Side-chain swaps in a nanobody against a YgjP-like metallopeptidase domain

The starting design is a nanobody that sits with all three CDR loops against a YgjP-like metallopeptidase domain-containing protein from the Parcubacteria group. The structures and binding effects are all model predictions, and experiments might disagree.

Target: MWFVRGKKKVARRQSRRAPARDAHYAEYKEHAREIITARVAYWNQTYQFSYGRIAIKNQRRCWGSCSEKQNLNFNYKIIFLPEALMDYVVVHELCHLAELNHSKHFWAEVAKSFPEYKEHARHLERITHVPARGFPSSVVATQEILA

Starting nanobody: EVQLVESGGGLVQPGGSLRLSCAASGRTSDLIDMAWFRQAPGQEREFVAGIYVNIGGTLYADSVRGRFTNSRDNSKNTLYLQMNSLRAEDTAVYYCAASENILEEDEWDPSEFAYWGQGTLVTVSS

Backbone model:
């Protein structure tokens, strides 16, 4: 029986990691929703942005995202990060409500809460279980390419 | 750089209790996961108990669940392992470990931990 990741016809009993990961996400999802929702509300006192819904995700490649429809998505695992780093992710996604791209204006908004955002972005890049193309590497690398 | 120092090991009779401590020092603010491992003579290091540093959530190997309690004192950067109802098979060197990475949910493997203490010996013998 063959394991076929991401395919429609999937051989059964291929990966023990998928059930374990799904169980872990199910165990922590609502705790993560509670924490993240509270942190969004807390930081949004500074910004006063309007947003749609908050979704708690189980993605391997992304810490967070913000859609054009103003929905905020967060990986449930950000609750395991050091507290300042979790809050940095929250503020990063909040600031996308003002600027979807990583412009100078976007970073000015982030800097209101995290003037040391470059250090936080580099820290997130070093954490091995989150893809480099996600949230912070494109930000730091893009803004610091020539440096 | 993080340094870990274990203490509290010793000789105890079956059914007895022991409390291990792991003092962490250095740049500890970046730690994400901490764990206890143990190694009996002739055996591989095995996972005993873990803790998510930020939220305090704990996990346990099946062989110790219900008997051991993992906890952390954030003010002292100290991880504790309360071991109750000790058995002969609990005899091992106990190691404290720490990681700055998020671990996979079911793979708290020694290779995932960058920082290790020197170990403390626990002997359970009548």

Numbering is sequential along each chain, with no antibody scheme. CDR1 lies against the target's Pro82, His123 and Ile127. CDR2 covers target Tyr28 and Phe80, with binder Asn54 hydrogen-bonding to the backbone of target Ile79 and Leu81. CDR3 reaches target Trp63, while its glutamates form salt bridges with target Arg17, Arg21, Arg60 and Lys77. Each step makes its swaps in the parent, meaning the best design so far.

With Ile102Thr in CDR3, the binder is expected to bind far less tightly. The isoleucine rests against target Trp63, Lys77, Leu81 and Ile127, and its backbone hydrogen-bonds to His129. The variant cannot be placed reliably, so its contacts are unknown, but a smaller, polar side chain probably suits this greasy patch poorly. The parent stays.

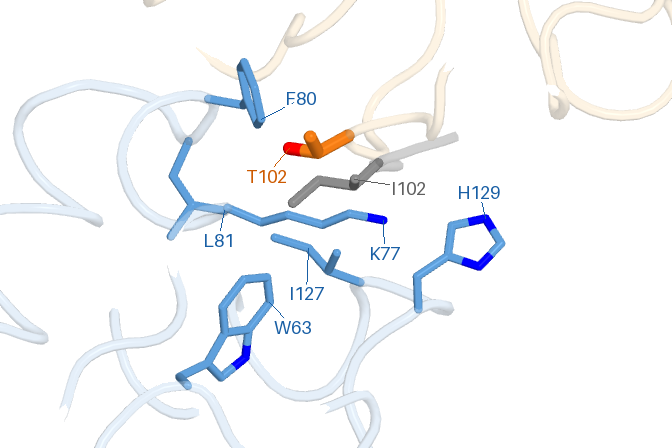
Ile102Thr near target Trp63, Lys77, Leu81 and Ile127, with the old side chain gray, the new one orange and target residues blue, as in all the close-ups. The close-ups each come from a single predicted structure, whose polar contacts are dashed; the discussion ignores those that don't recur across predictions.

Tyr52Phe modifies CDR2, and predicted affinity falls sharply. The tyrosine lies against target Tyr28 and Phe80 and hydrogen-bonds to His24. Phenylalanine lacks only the hydroxyl, yet no dependable binding position emerges, which suggests that the hydrogen bond matters a good deal. The swap is dropped.

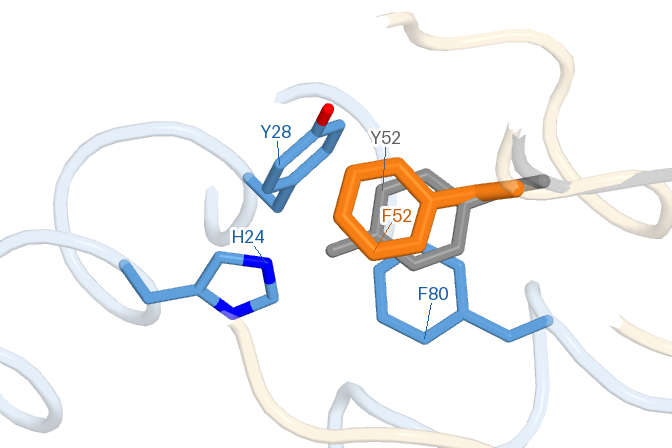
Tyr52Phe with target His24, Tyr28 and Phe80.

When it comes to Asp30Asn plus Ile55Thr, modelled binding gets much worse. In the parent, Asp30 of CDR1 touches target His123, and Ile55 of CDR2 nestles against Tyr28, Ile79 and Phe80. The variant's placement is uncertain. A hydroxyl among those hydrophobic residues is a plausible cost, but the swaps come together, so neither can be blamed alone. Neither is kept.

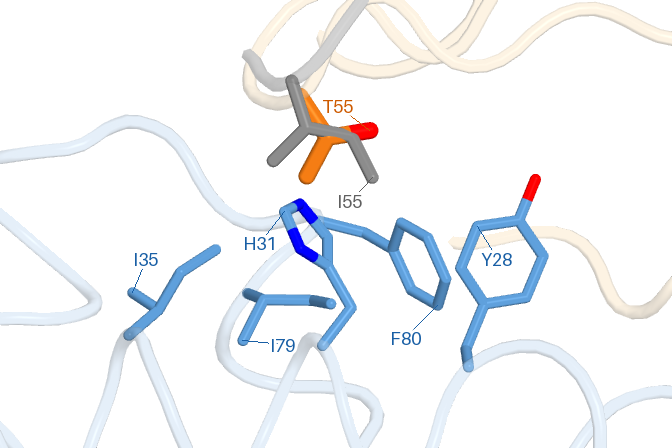
Ile55Thr with target Tyr28, Ile79 and Phe80.

The effect of Ser29Ala on predicted binding is about neutral. This CDR1 position only grazes target Pro82 with either side chain, so the serine hydroxyl seems to contribute little. The parent keeps its serine.

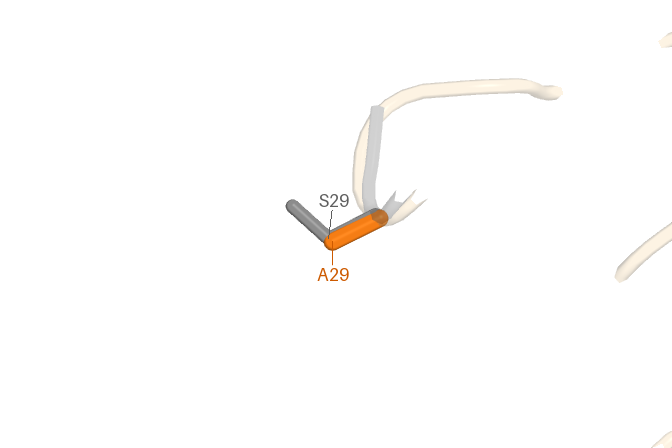
Ser29Ala, with no target residue close enough to draw.

On this prediction, Tyr52Lys would make binding far weaker, and the model cannot settle on a complex. Lysine can donate hydrogen bonds, but a flexible, charged chain is probably a poor substitute for a flat ring beside target Tyr28 and Phe80. Tyr52 stays.

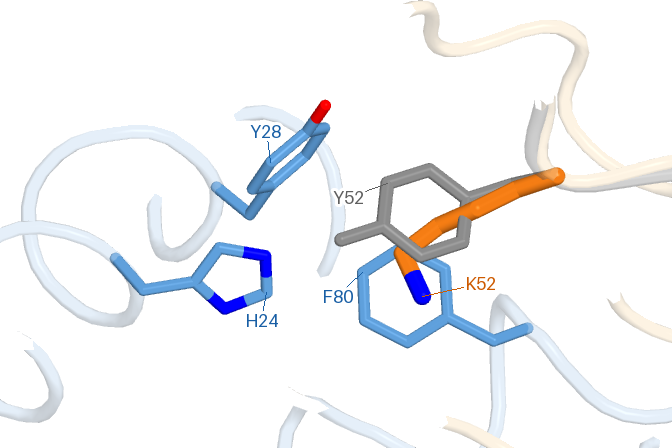
Tyr52Lys with target His24, Tyr28 and Phe80.

Under Asp106Pro in CDR3, computed affinity moves upward. The aspartate only brushes target Arg16 and Arg17, whereas proline sits against Ala20 and His24. Proline offers a nonpolar surface and restricts the backbone, so it may both fit here and steady the loop. The gain comes even though binder Glu104 loses its salt bridge to target Arg21 and binder Glu105 leaves His24. This variant becomes the parent.

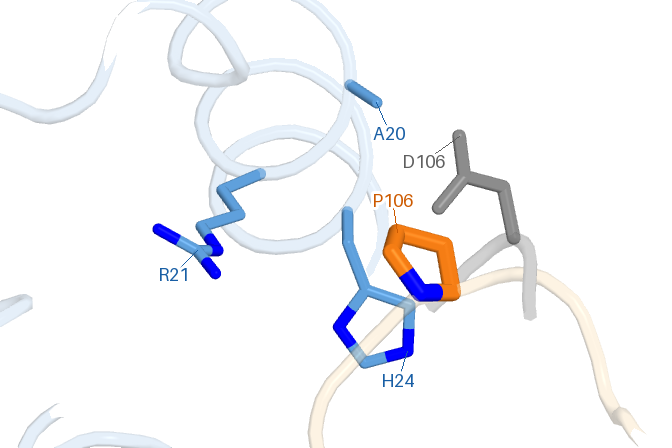
Asp106Pro with target Ala20, Arg21 and His24.

With Glu104Ile, the binder is expected to bind more tightly. In the current parent, this CDR3 glutamate rests against target His129 without any steady salt bridge. Isoleucine makes only glancing contact with Arg21 and Lys77, so new contacts hardly explain the gain. Removing a poorly paired charge from the interface may be what helps. Ile104 is carried forward.

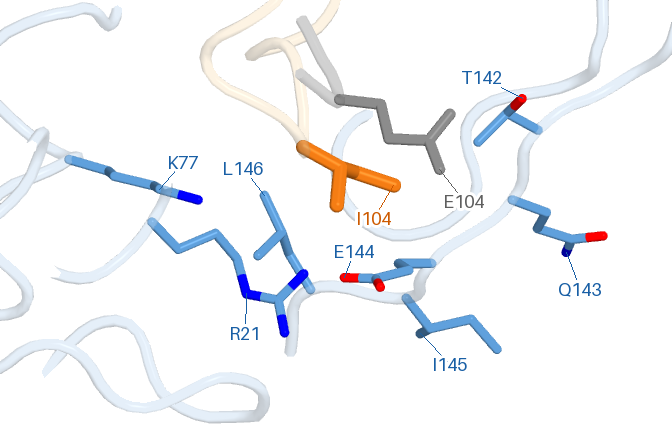
Glu104Ile with target Arg21 and Lys77.

Tyr52Phe and Asn101Gly go in together, and predicted affinity falls steeply. Asn101 in CDR3 only skims target Arg126 and Ile127, while Tyr52 still bonds to His24. The variant has no trustworthy placement. Tyr52Phe did this alone in an earlier parent, so it could account for the result, leaving the glycine's effect unknown. Both are discarded.

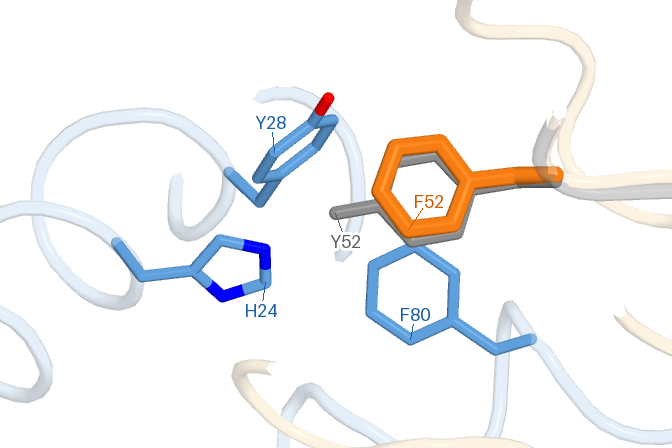
Tyr52Phe with target His24, Tyr28 and Phe80.

As for Asp33Val with Gly57Ser, modelled binding gets better. Position 33 in CDR1 has no lasting target contact before or after. Position 57 in CDR2 has none as glycine, but serine lies against target Tyr28 and hydrogen-bonds to it. The binder also shifts: its Ile104 now meets target His24, its Ile102 leaves Leu81, and its Glu105 loses both Arg17 and the salt bridge to Arg21. The serine's new bond is an appealing explanation, though valine could act indirectly through loop shape. Both swaps join the parent.

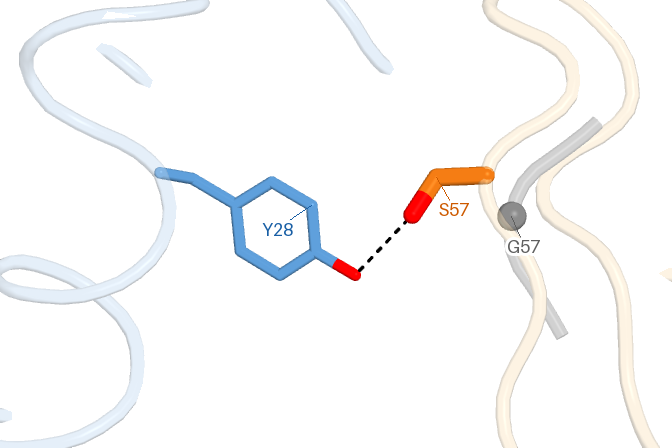
Gly57Ser with target Tyr28.

The effect of Leu103Tyr on predicted binding is strongly detrimental. This CDR3 leucine just grazes target His24. Tyrosine reaches Arg60, Lys77 and Thr128 and hydrogen-bonds to the Arg60 backbone, but the binder moves. Despite new hydrogen bonds elsewhere, binder Ile32 loses target Pro82, binder Ile104 loses His24, and binder Arg27 ends up near the similarly charged target Arg126. The added contacts apparently cannot pay for the disturbed fit, and Leu103 stays.

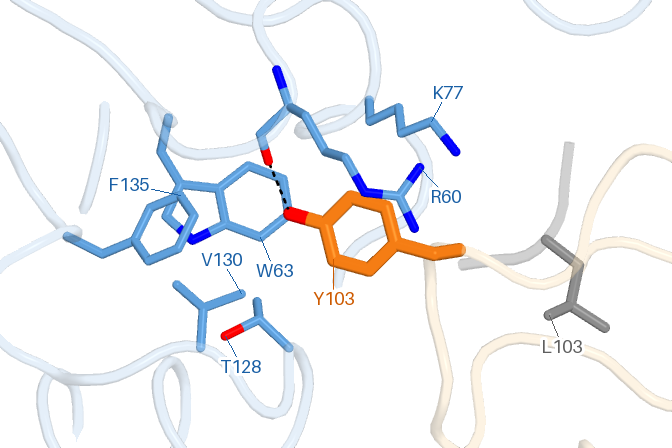
Leu103Tyr with target Arg60, Lys77 and Thr128.

By this prediction, Ile102Arg would make binding much weaker. Isoleucine now sits among target Trp63, Lys77, Phe80 and Ile127. Arginine abandons them, hydrogen-bonding to Thr128 and touching Ile145. As the binder shifts, its Leu103 takes over Trp63 and Lys77, and its Ile104 loses His24. Taken with the threonine result, this suggests a site that wants a hydrophobic side chain. The parent stands.

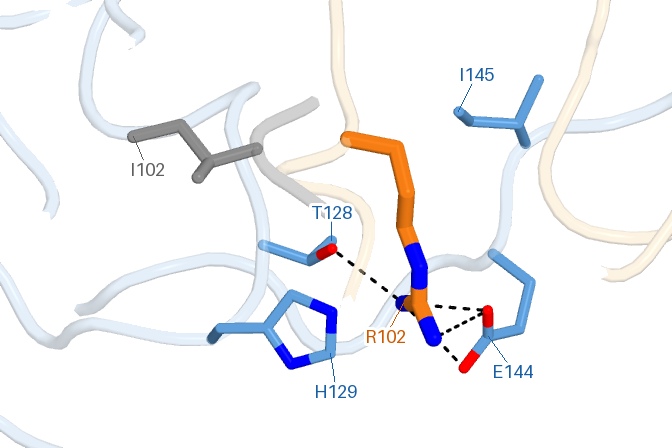
Ile102Arg with target Thr128 and Ile145.

Under Tyr52His, computed affinity moves downward. Histidine keeps the contact with target Phe80 but loses Tyr28 and the hydrogen bond to His24. The drop is milder than for phenylalanine or lysine in earlier parents, but this shorter ring seems unable to span all of tyrosine's partners. It is not kept.

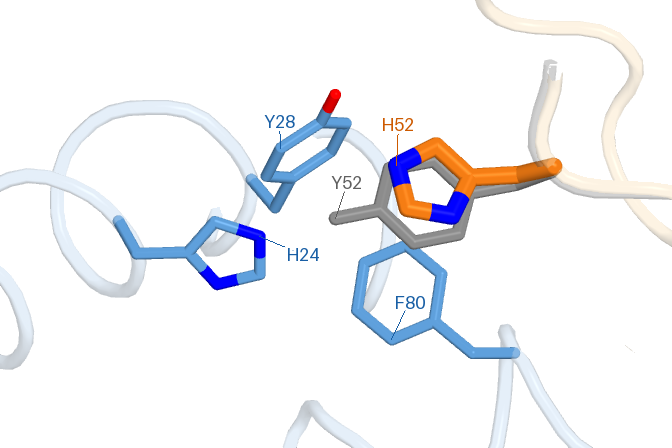
Tyr52His with target His24, Tyr28 and Phe80.

With Leu103Ile and Ile104Trp, the binder is expected to bind less tightly. Position 103 loses its faint contact with target His24, and tryptophan at 104 trades His24 for Lys77 and Pro131. Giving up His24 may be the cost, though the two swaps cannot be separated. The parent is unchanged.

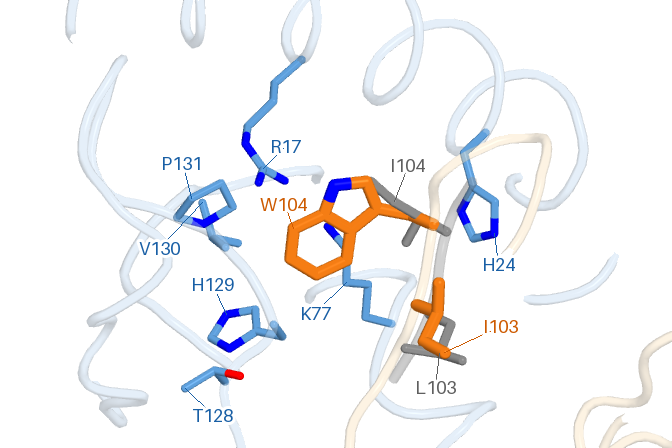
Leu103Ile and Ile104Trp with target His24, Lys77 and Pro131.

Ile32Phe alters CDR1, and predicted affinity falls a long way. Isoleucine fits against target Phe80, Pro82 and Ile127. Phenylalanine keeps the latter two but exchanges Phe80 for Leu81, and the binder shifts. Both side chains are hydrophobic, so the likely trouble is the ring's size and shape. Ile32 stays.

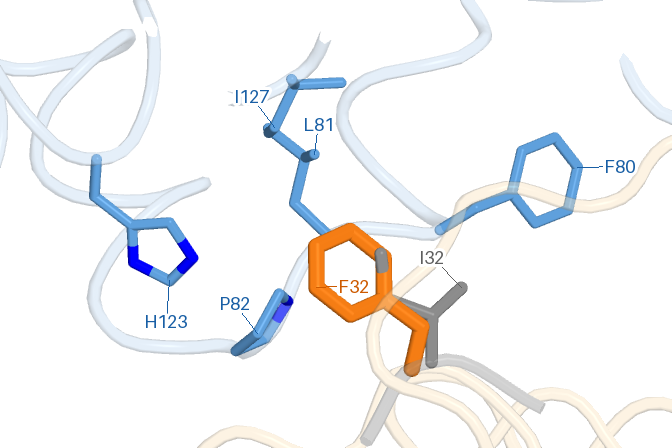
Ile32Phe with target Phe80, Leu81, Pro82 and Ile127.

When it comes to Glu112Met, modelled binding stays about where it was. Neither side chain at this CDR3 position holds a contact with the target. Binder Ile32 picks up target Leu81, with no evident benefit, and the swap is left behind.

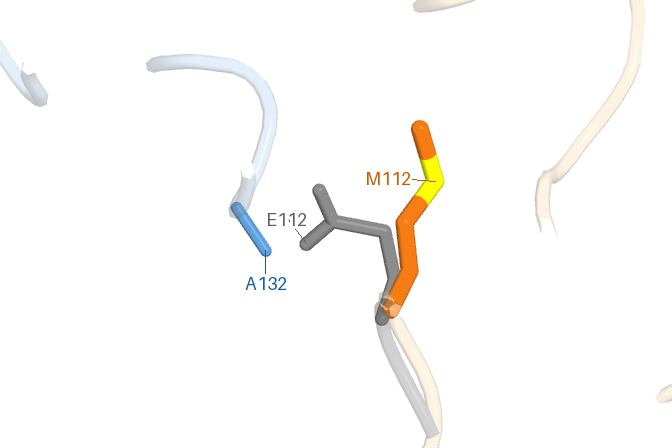
Glu112Met with target Ala132.

The effect of Tyr52Trp plus Ile55Val on predicted binding is highly unfavorable. Tryptophan touches target His24 and Phe80 but loses the hydrogen bond and Tyr28. Valine keeps Ile79 and Phe80 but gives up Tyr28 and His31. The binder shifts, and its Asn54 switches a hydrogen bond from the backbone of target Ile79 to that of Phe80. Both positions lose their hold on Tyr28, which may explain the size of the drop. Neither swap is kept.

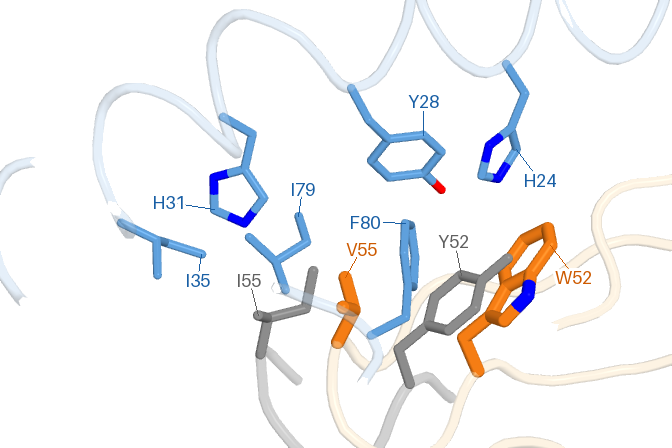
Tyr52Trp and Ile55Val with target His24, Tyr28, His31, Ile79 and Phe80.

On this prediction, Tyr52Ser with Ile55Pro would make binding far weaker. No reliable arrangement is found. Serine is presumably too short to replace tyrosine's ring and bond to target His24, while proline could bend CDR2 and cover less of Tyr28, His31, Ile79 and Phe80. Their separate effects are unknown, and the parent stays.

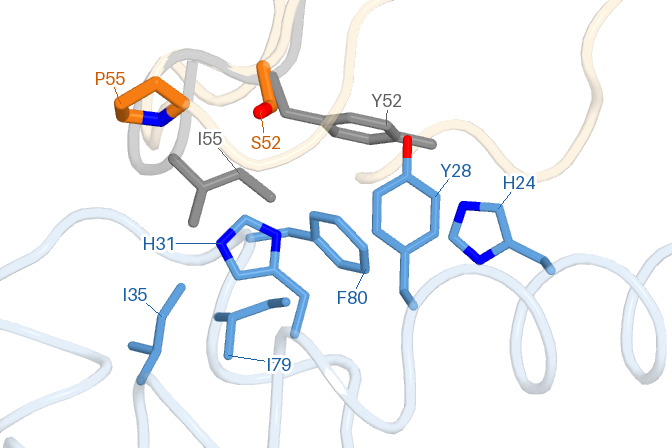
Tyr52Ser and Ile55Pro with target His24, Tyr28, His31, Ile79 and Phe80.

The best design overall carries Asp33Val, Gly57Ser, Glu104Ile and Asp106Pro. It is predicted to bind far better than the start, and its interface is modelled with confidence.

Final nanobody: EVQLVESGGGLVQPGGSLRLSCAASGRTSDLIVMAWFRQAPGQEREFVAGIYVNIGSTLYADSVRGRFTNSRDNSKNTLYLQMNSLRAEDTAVYYCAASENILIEPEWDPSEFAYWGQGTLVTVSS

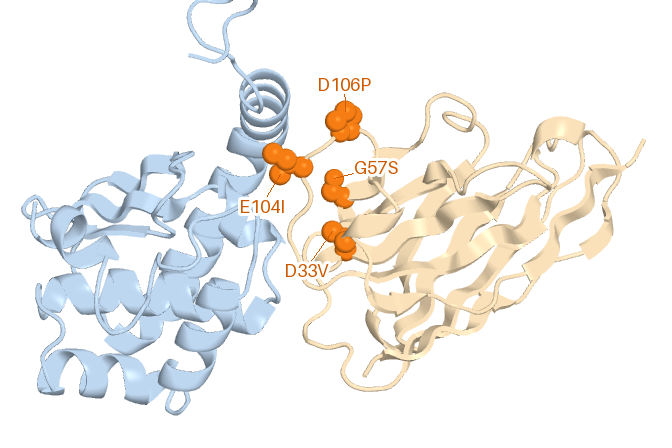
The whole final complex, with the target pale blue, the binder pale orange and the side chains that differ from the start as orange spheres.

For this target, the predictions favor a close, largely hydrophobic fit around its Phe80, Tyr28 and Ile127. On the binder, they favor tyrosine at 52, whose ring meets target Tyr28 and Phe80 while it hydrogen-bonds to His24. They also favor isoleucine at 32, against target Phe80, Pro82 and Ile127, and at 102, against Trp63, Lys77, Phe80 and Ile127. Binder Ile55 looks worth keeping, although it is only ever changed alongside another position. Binder Asn54, never varied, supplies hydrogen bonds to the target backbone.

Around that core, the predictions favor Ser57 bonding to target Tyr28 (tested only together with Val33), and nonpolar Ile104 and Pro106 in place of acidic residues, despite the arginines nearby on the target. They argue against replacing Tyr52, putting polar or charged side chains at 102, and adding bulky rings at 32 or 103, where extra contacts come with a displaced binder.